# Mutating a minibinder against UPF0235 protein GWN00_26700

The target was the bacterial UPF0235 protein GWN00_26700.

Target sequence: MQKFKITNAEGGAAFQVMVTPNANTNQLIGKENDVVQIDLKVVSNHAAIDRALVAFLAEKLGLSLEKIAITAGKSVEKRVVIVMGITPEEVEERLFR

Starting binder: SSMLKSIFEVIKLFGSFAEKNPNEAELSEGFVLDLLKIMAEAKKKPDEKIEVPSNVLEIMEKMLKDVDDEKKKDLKEVLEFLKKKQNQ

This is the structural model for those sequences.
């Protein structure tokens, strides 16, 4: 997981996600080569995937939607996710514990 | 901090920009990652000049022409910050 700090008063994290769309459930699969693997019950469309991914991560991380940003990536499946208000260590703990 | 908030808003605006401009989508991972790297380096080394990749500035200038006036404030703040760091 890439680590970054924007300010001393606030932490943030950036990490990569691989999405498998058209899944049966919304599910965190795991981490492969430092890329978070997520199944989403959503059609394979950039905007639909981004909306579903933000909602899924907001729930898993306990963050409001405004604290999550996703790149509109060059591939339908891959994203860089940026979150504010939690550390990379907290992201890993909340996703994988 | 207002700069952190401005950067976050720029990243959100870039998402919309890349969606409207498929040719720029190939640069989307590079732009966001480069911007985050520059900001991390600026925090670690506040008095040092930072090399800003030309594609980052180019993409931000294109975004500035594309967004509504009320959304330009955050773009301008980040753009001015990057230009200052490049010329420091």

Every structure and every change in binding described here was predicted computationally, and none was confirmed by measurement.

## The binder's two helices

The first step paired L4I in the binder's first helix with A40S in its second. Neither old residue had reliable contacts, since the starting design could not be confidently placed on the target. Under L4I+A40S, the predicted interface became neither stronger nor weaker. Placement stayed uncertain, and the starting design remained the incumbent, the best so far.

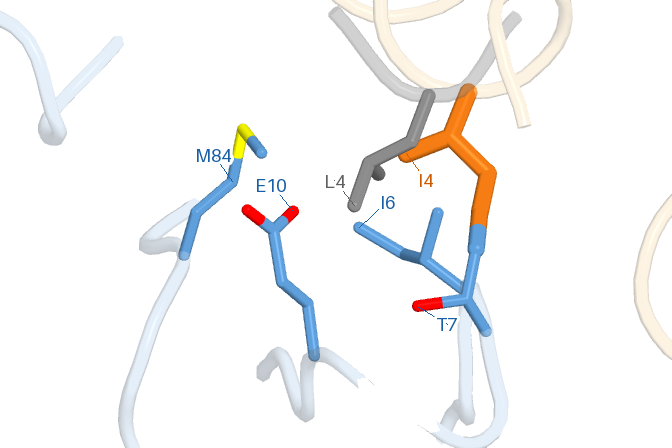
L4I near target Ile6, Thr7, Glu10 and Met84, with the old side chain gray, the new one orange and target residues blue. These views use one predicted model apiece and draw its polar contacts as dashes; a bond that most other predictions lack is treated as absent in the text.

A40I put a larger, branched side chain in place of the binder's Ala40. Predicted recognition of the target continued essentially unaltered. Like serine, isoleucine here produced no trustworthy pose, and it was dropped.

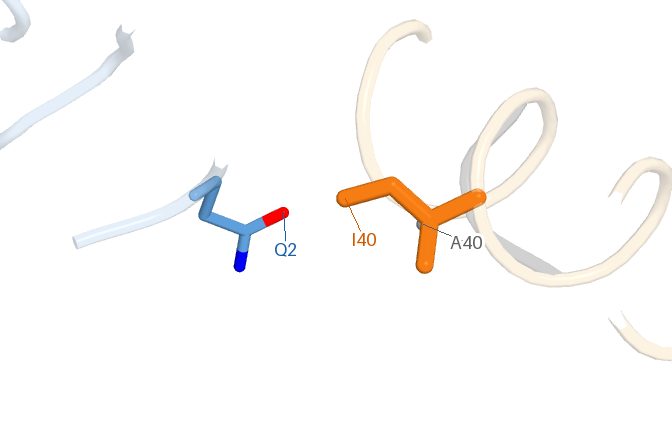
A40I near target Gln2, with the old binder laid onto the new pose.

G15V added a side chain at Gly15 in the first helix, also without established partners. Predicted affinity held steady. Val15 grazed the target's Ile70 and Thr71, apparently too lightly to matter, so glycine stayed.

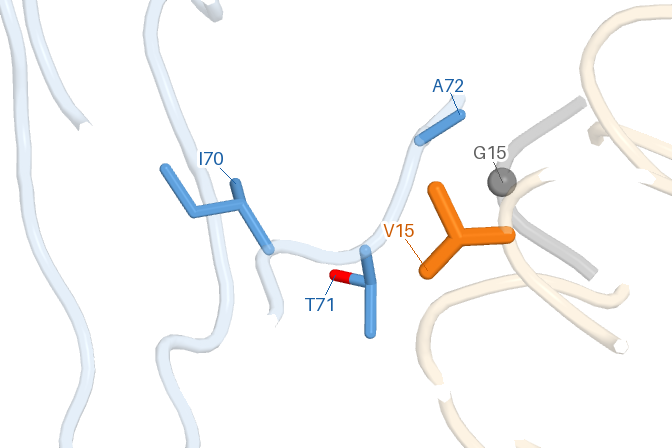
G15V beside target Ile70, Thr71 and Ala72.

F8K exchanged the first helix's aromatic Phe8, whose contacts were still undefined, for lysine. The modelled interface became weaker. No reliable pose emerged to explain why, though losing a large nonpolar surface was a plausible cause.

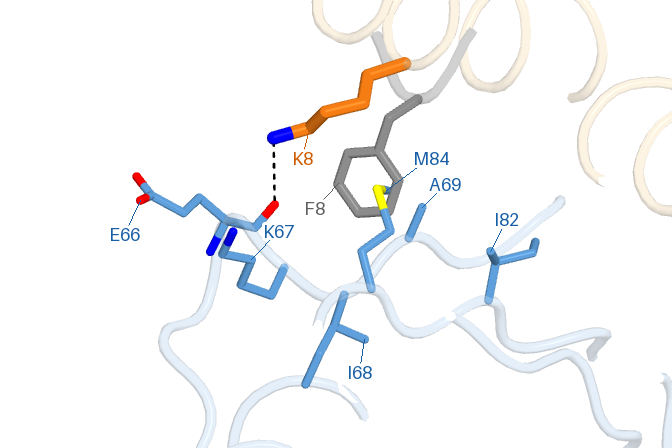
F8K near target Glu66 to Ala69, Ile82 and Met84.

S1D placed a negative charge at the binder's N-terminal Ser1, which had no known partner. Recognition was predicted to stay about the same. The pose remained unresolved, and the incumbent stood.

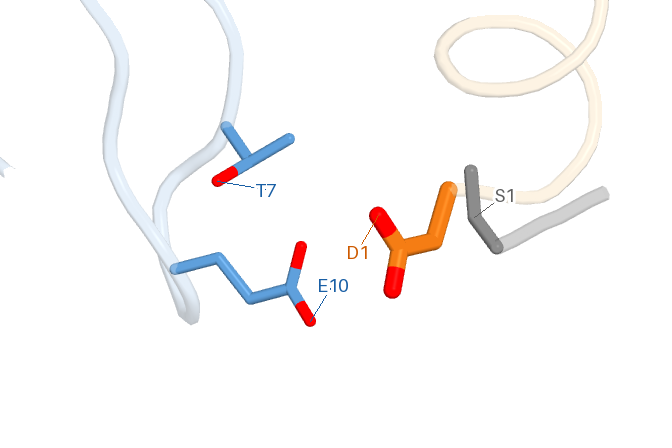
S1D near target Thr7 and Glu10.

## Facing the target's strands and their edge

I11V+K37R shortened Ile11 in the first helix and replaced Lys37 in the second, neither yet reliably placed. Predicted affinity went up, and this design became the incumbent. Val11 rested on Ile82 in a target strand, a natural nonpolar pairing, while Arg37 made no consistent contact. This step alone could not divide the credit between them.

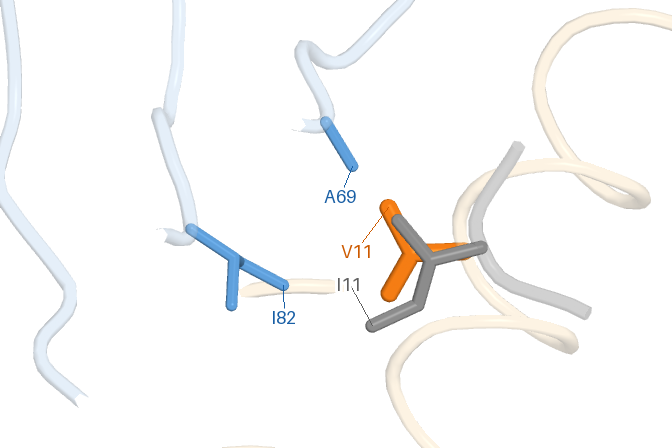
I11V beside target Ala69 and Ile82.

K12I replaced the first helix's Lys12, which lay against the target's Ala69. The computed interface became weaker. The binder no longer settled into a dependable pose, so lysine stayed. Its long, flexible chain can offer nonpolar contact while leaving a charged tip free, which may have suited this spot better than branched isoleucine.

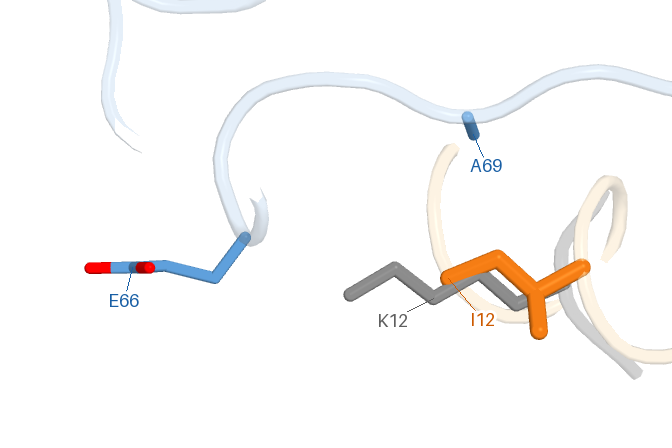
K12I near target Glu66 and Ala69.

S28G removed the side chain of Ser28, a second-helix residue that hydrogen-bonded to the backbone of the target's Ala72. Predicted recognition improved greatly, and the mutation was carried forward. Gly28 only brushed the target's Thr71 and Ala72, but the binder's Glu29 gained a backbone-to-backbone hydrogen bond with Ala72 and another hydrogen bond to target Gln16. Removing the side chain probably let the two main chains come closer.

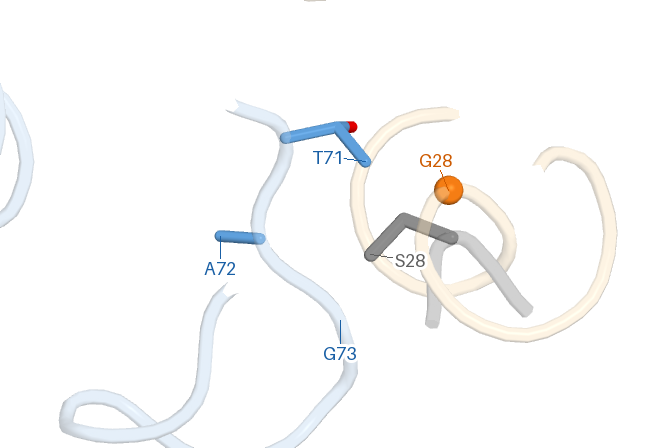
S28G beside target Thr71, Ala72 and Gly73.

R37K restored lysine in place of the binder's Arg37, which had no lasting target contact. Predicted affinity went down, so arginine stayed. Lys37 made only glancing contact with the target's Phe4, which did not explain the loss. The reversal did suggest that arginine had contributed to the earlier paired gain.

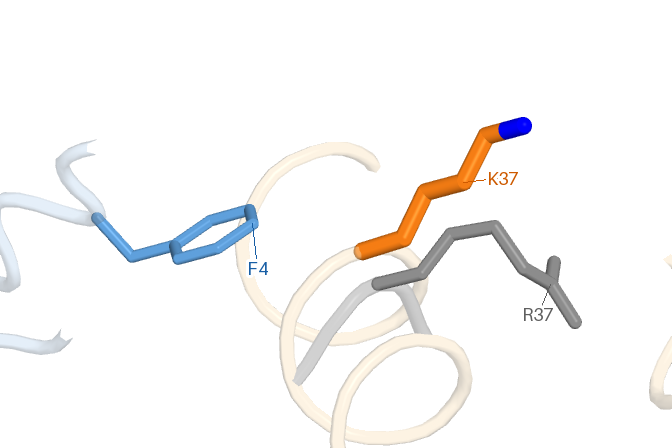
R37K near target Phe4.

L36F enlarged Leu36 in the second helix, which sat against the target's Phe4, Ile6 and Ala14. The modelled interface became much weaker. Phe36 touched target Ala14 and Ile82, and the binder's Val32 also reached Ile82. However, the binder's Glu29 lost its backbone bond to Ala72, its Leu33 left target Val80, and its Leu4 left target Gly12. The rigid ring probably disturbed how both helices were seated.

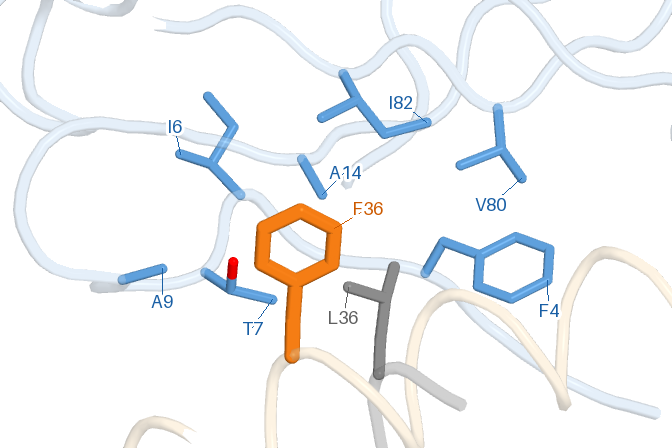
L36F among target Phe4, Ile6, Ala14, Val80 and Ile82.

## The nonpolar patch and its surroundings

S6K changed Ser6, a first-helix residue with no persistent target contact. Recognition was predicted to improve, and Lys6 joined the incumbent. It made no persistent contact either, so any benefit was presumably indirect, perhaps through lysine's greater helix propensity or its charge.

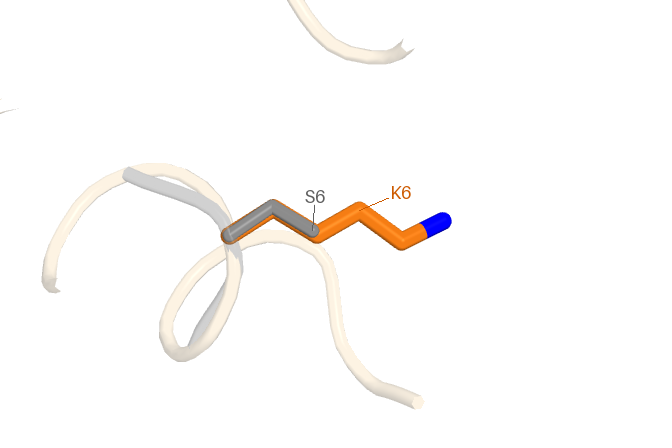
S6K, with no target residue close enough to be drawn.

V32A trimmed the second helix's Val32, which leaned on the target's Thr71 and Val80. Predicted affinity went up, and the mutation was kept. Ala32 still touched Val80, while the binder's Val11 reached Thr71 and its Gly28 formed a backbone hydrogen bond with target Ala72. Its Glu29 gave up the bond to target Gln16. As at position 28, a smaller residue seemed to allow a closer fit.

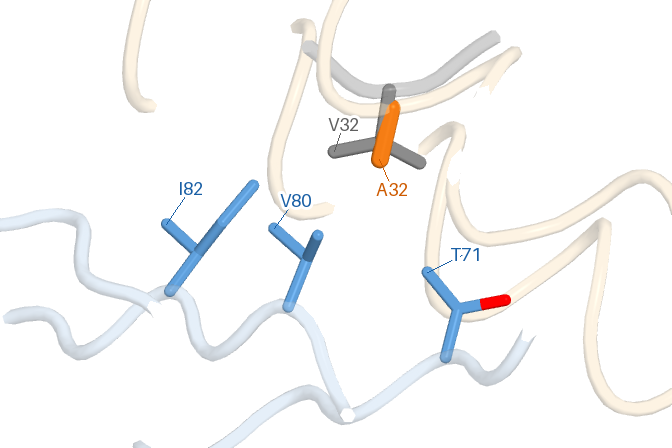
V32A facing target Thr71, Val80 and Ile82.

F8R replaced the binder's Phe8, by then nestled against the target's Lys67, Ile68, Ala69, Ile82 and Met84. The computed interface became far weaker. The binder could no longer be placed reliably. Together with F8K, this suggested that a positively charged side chain was a poor substitute for a ring on this largely nonpolar surface.

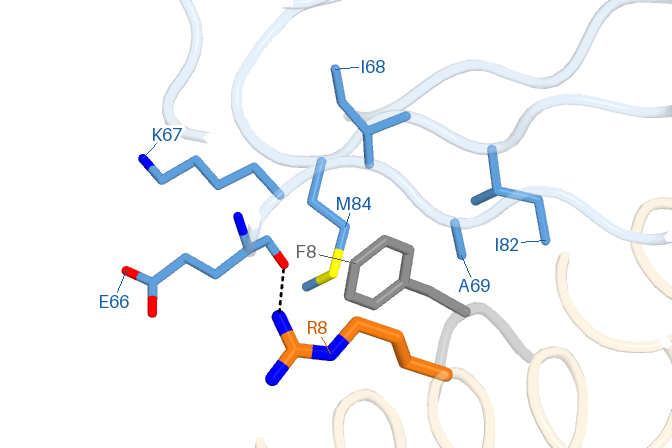
F8R near target Glu66 to Ala69, Ile82 and Met84.

A32Y put a bulky ring at the binder's Ala32, which touched the target's Val80. Predicted recognition deteriorated sharply. No credible pose survived, probably because tyrosine could not fit where even valine had fared worse than alanine.

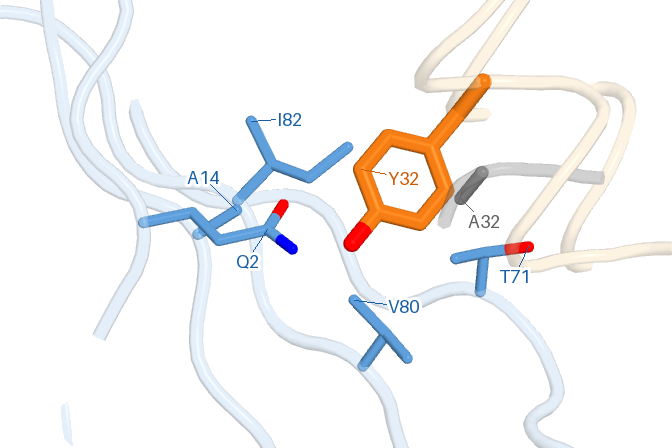
A32Y near target Ala14, Thr71, Val80 and Ile82.

L36E introduced an acid at the binder's Leu36, then resting on the target's Ala14 and Ile82. Predicted affinity fell steeply. The pose again became uncertain. Burying a carboxylate against nonpolar residues is costly, and with L36F this implied that both shape and hydrophobicity mattered here.

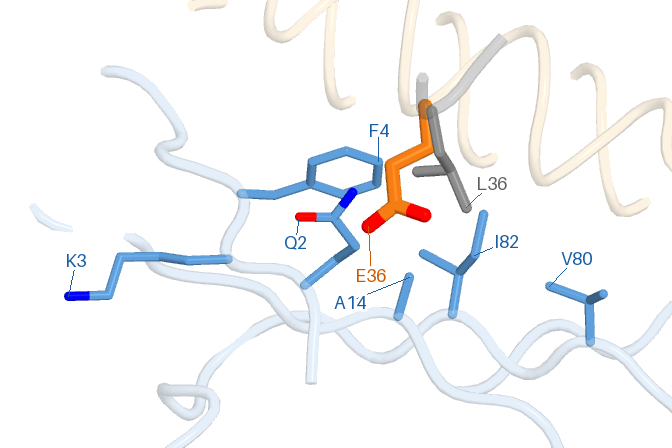
L36E near target Phe4, Ala14, Val80 and Ile82.

L33F+L36F enlarged both Leu36, still on target Ala14 and Ile82, and the binder's Leu33, which touched target Phe4, Gln16 and Val80. The modelled interface became much weaker. The binder shifted, putting Phe33 on target Ala14, Phe15, Gln16 and Val80, and Phe36 on target Phe4 and Ile82. Its Phe8 reached target Glu66, but its Ser2, Leu4 and Val11 lost target Glu10, Gly12 and Thr71, respectively. Crowding was a likely cause, but L36F had already been very costly alone, so the effect of L33F remained unknown.

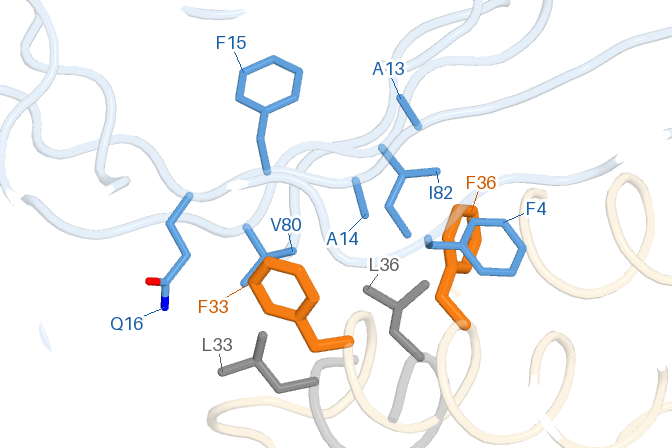
L33F+L36F among target Phe4, Ala14, Phe15, Gln16, Val80 and Ile82.

## Along the second helix

M39T changed the binder's Met39, which had no regular contact with the target. Recognition was predicted to deteriorate severely. Thr39 had no such contact either. The binder's Glu29 regained its bond to target Gln16, while its Lys5 left target Met84 and its Leu33 left Gln16. These changes hardly explained so large a loss, but threonine, a poorer helix former, may have unsettled the binder's own fold.

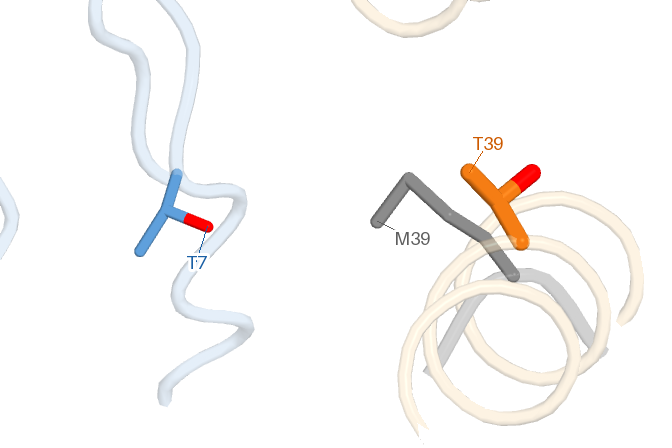
M39T near target Thr7.

E29N replaced the binder's Glu29, which bonded backbone to backbone with target Ala72, lay against Lys78 and Val80, and formed a salt bridge with Lys78. Predicted affinity went down, and the incumbent stood. Asn29 merely skimmed target Ala72 and Gly73, and the binder's Ser2 lost target Glu10. Shorter and neutral, asparagine probably lacked both the reach and the charge to engage Lys78.

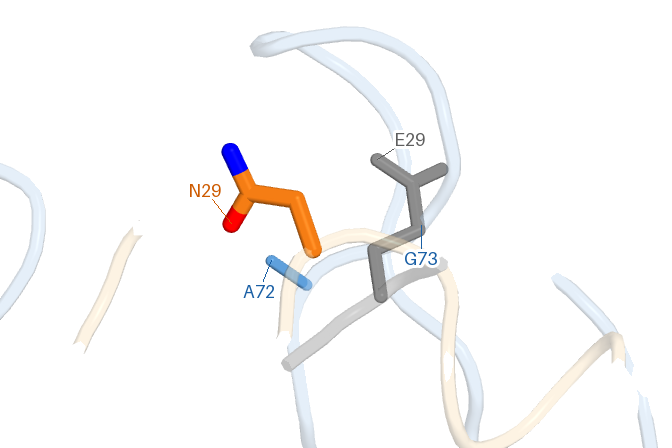
E29N beside target Ala72 and Gly73, with the old binder laid onto the new pose.

## What this target wants

The best design carried S6K+I11V+S28G+V32A+K37R. It was predicted to bind far better than the start, with a confidently modelled interface.

Final binder: SSMLKKIFEVVKLFGSFAEKNPNEAELGEGFALDLLRIMAEAKKKPDEKIEVPSNVLEIMEKMLKDVDDEKKKDLKEVLEFLKKKQNQ

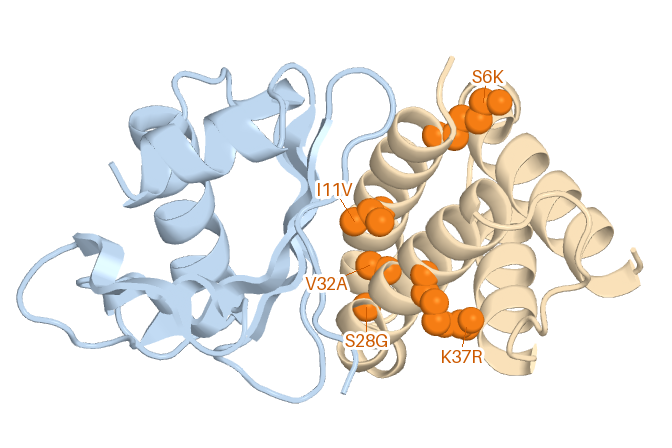
The final complex, with the target pale blue, the binder pale orange and side chains that differ from the start as orange spheres.

The predictions favored nonpolar binder side chains across the target's strands: aromatic Phe8 over Ala69, Ile82 and Met84, Val11 on Thr71 and Ile82, and Leu36 on Ala14 and Ile82. The binder's Leu4 and Leu33 extended this patch, though neither was tested alone.

They also favored small residues at binder positions 28 and 32, where glycine and alanine appeared to enable backbone bonding to target Ala72. At the rim, long charged side chains were preferred, with binder Glu29 pairing with target Lys78 and binder Lys12 hydrogen-bonding to the backbone of target Glu66. The binder's Lys6, Arg37 and Met39 were favored despite lacking consistent target contacts.

The changes to avoid, by these predictions, were positive charge at binder position 8, an acid at 36, aromatic bulk at 32 or 36, and shorter, uncharged replacements at 12, 29 or 39.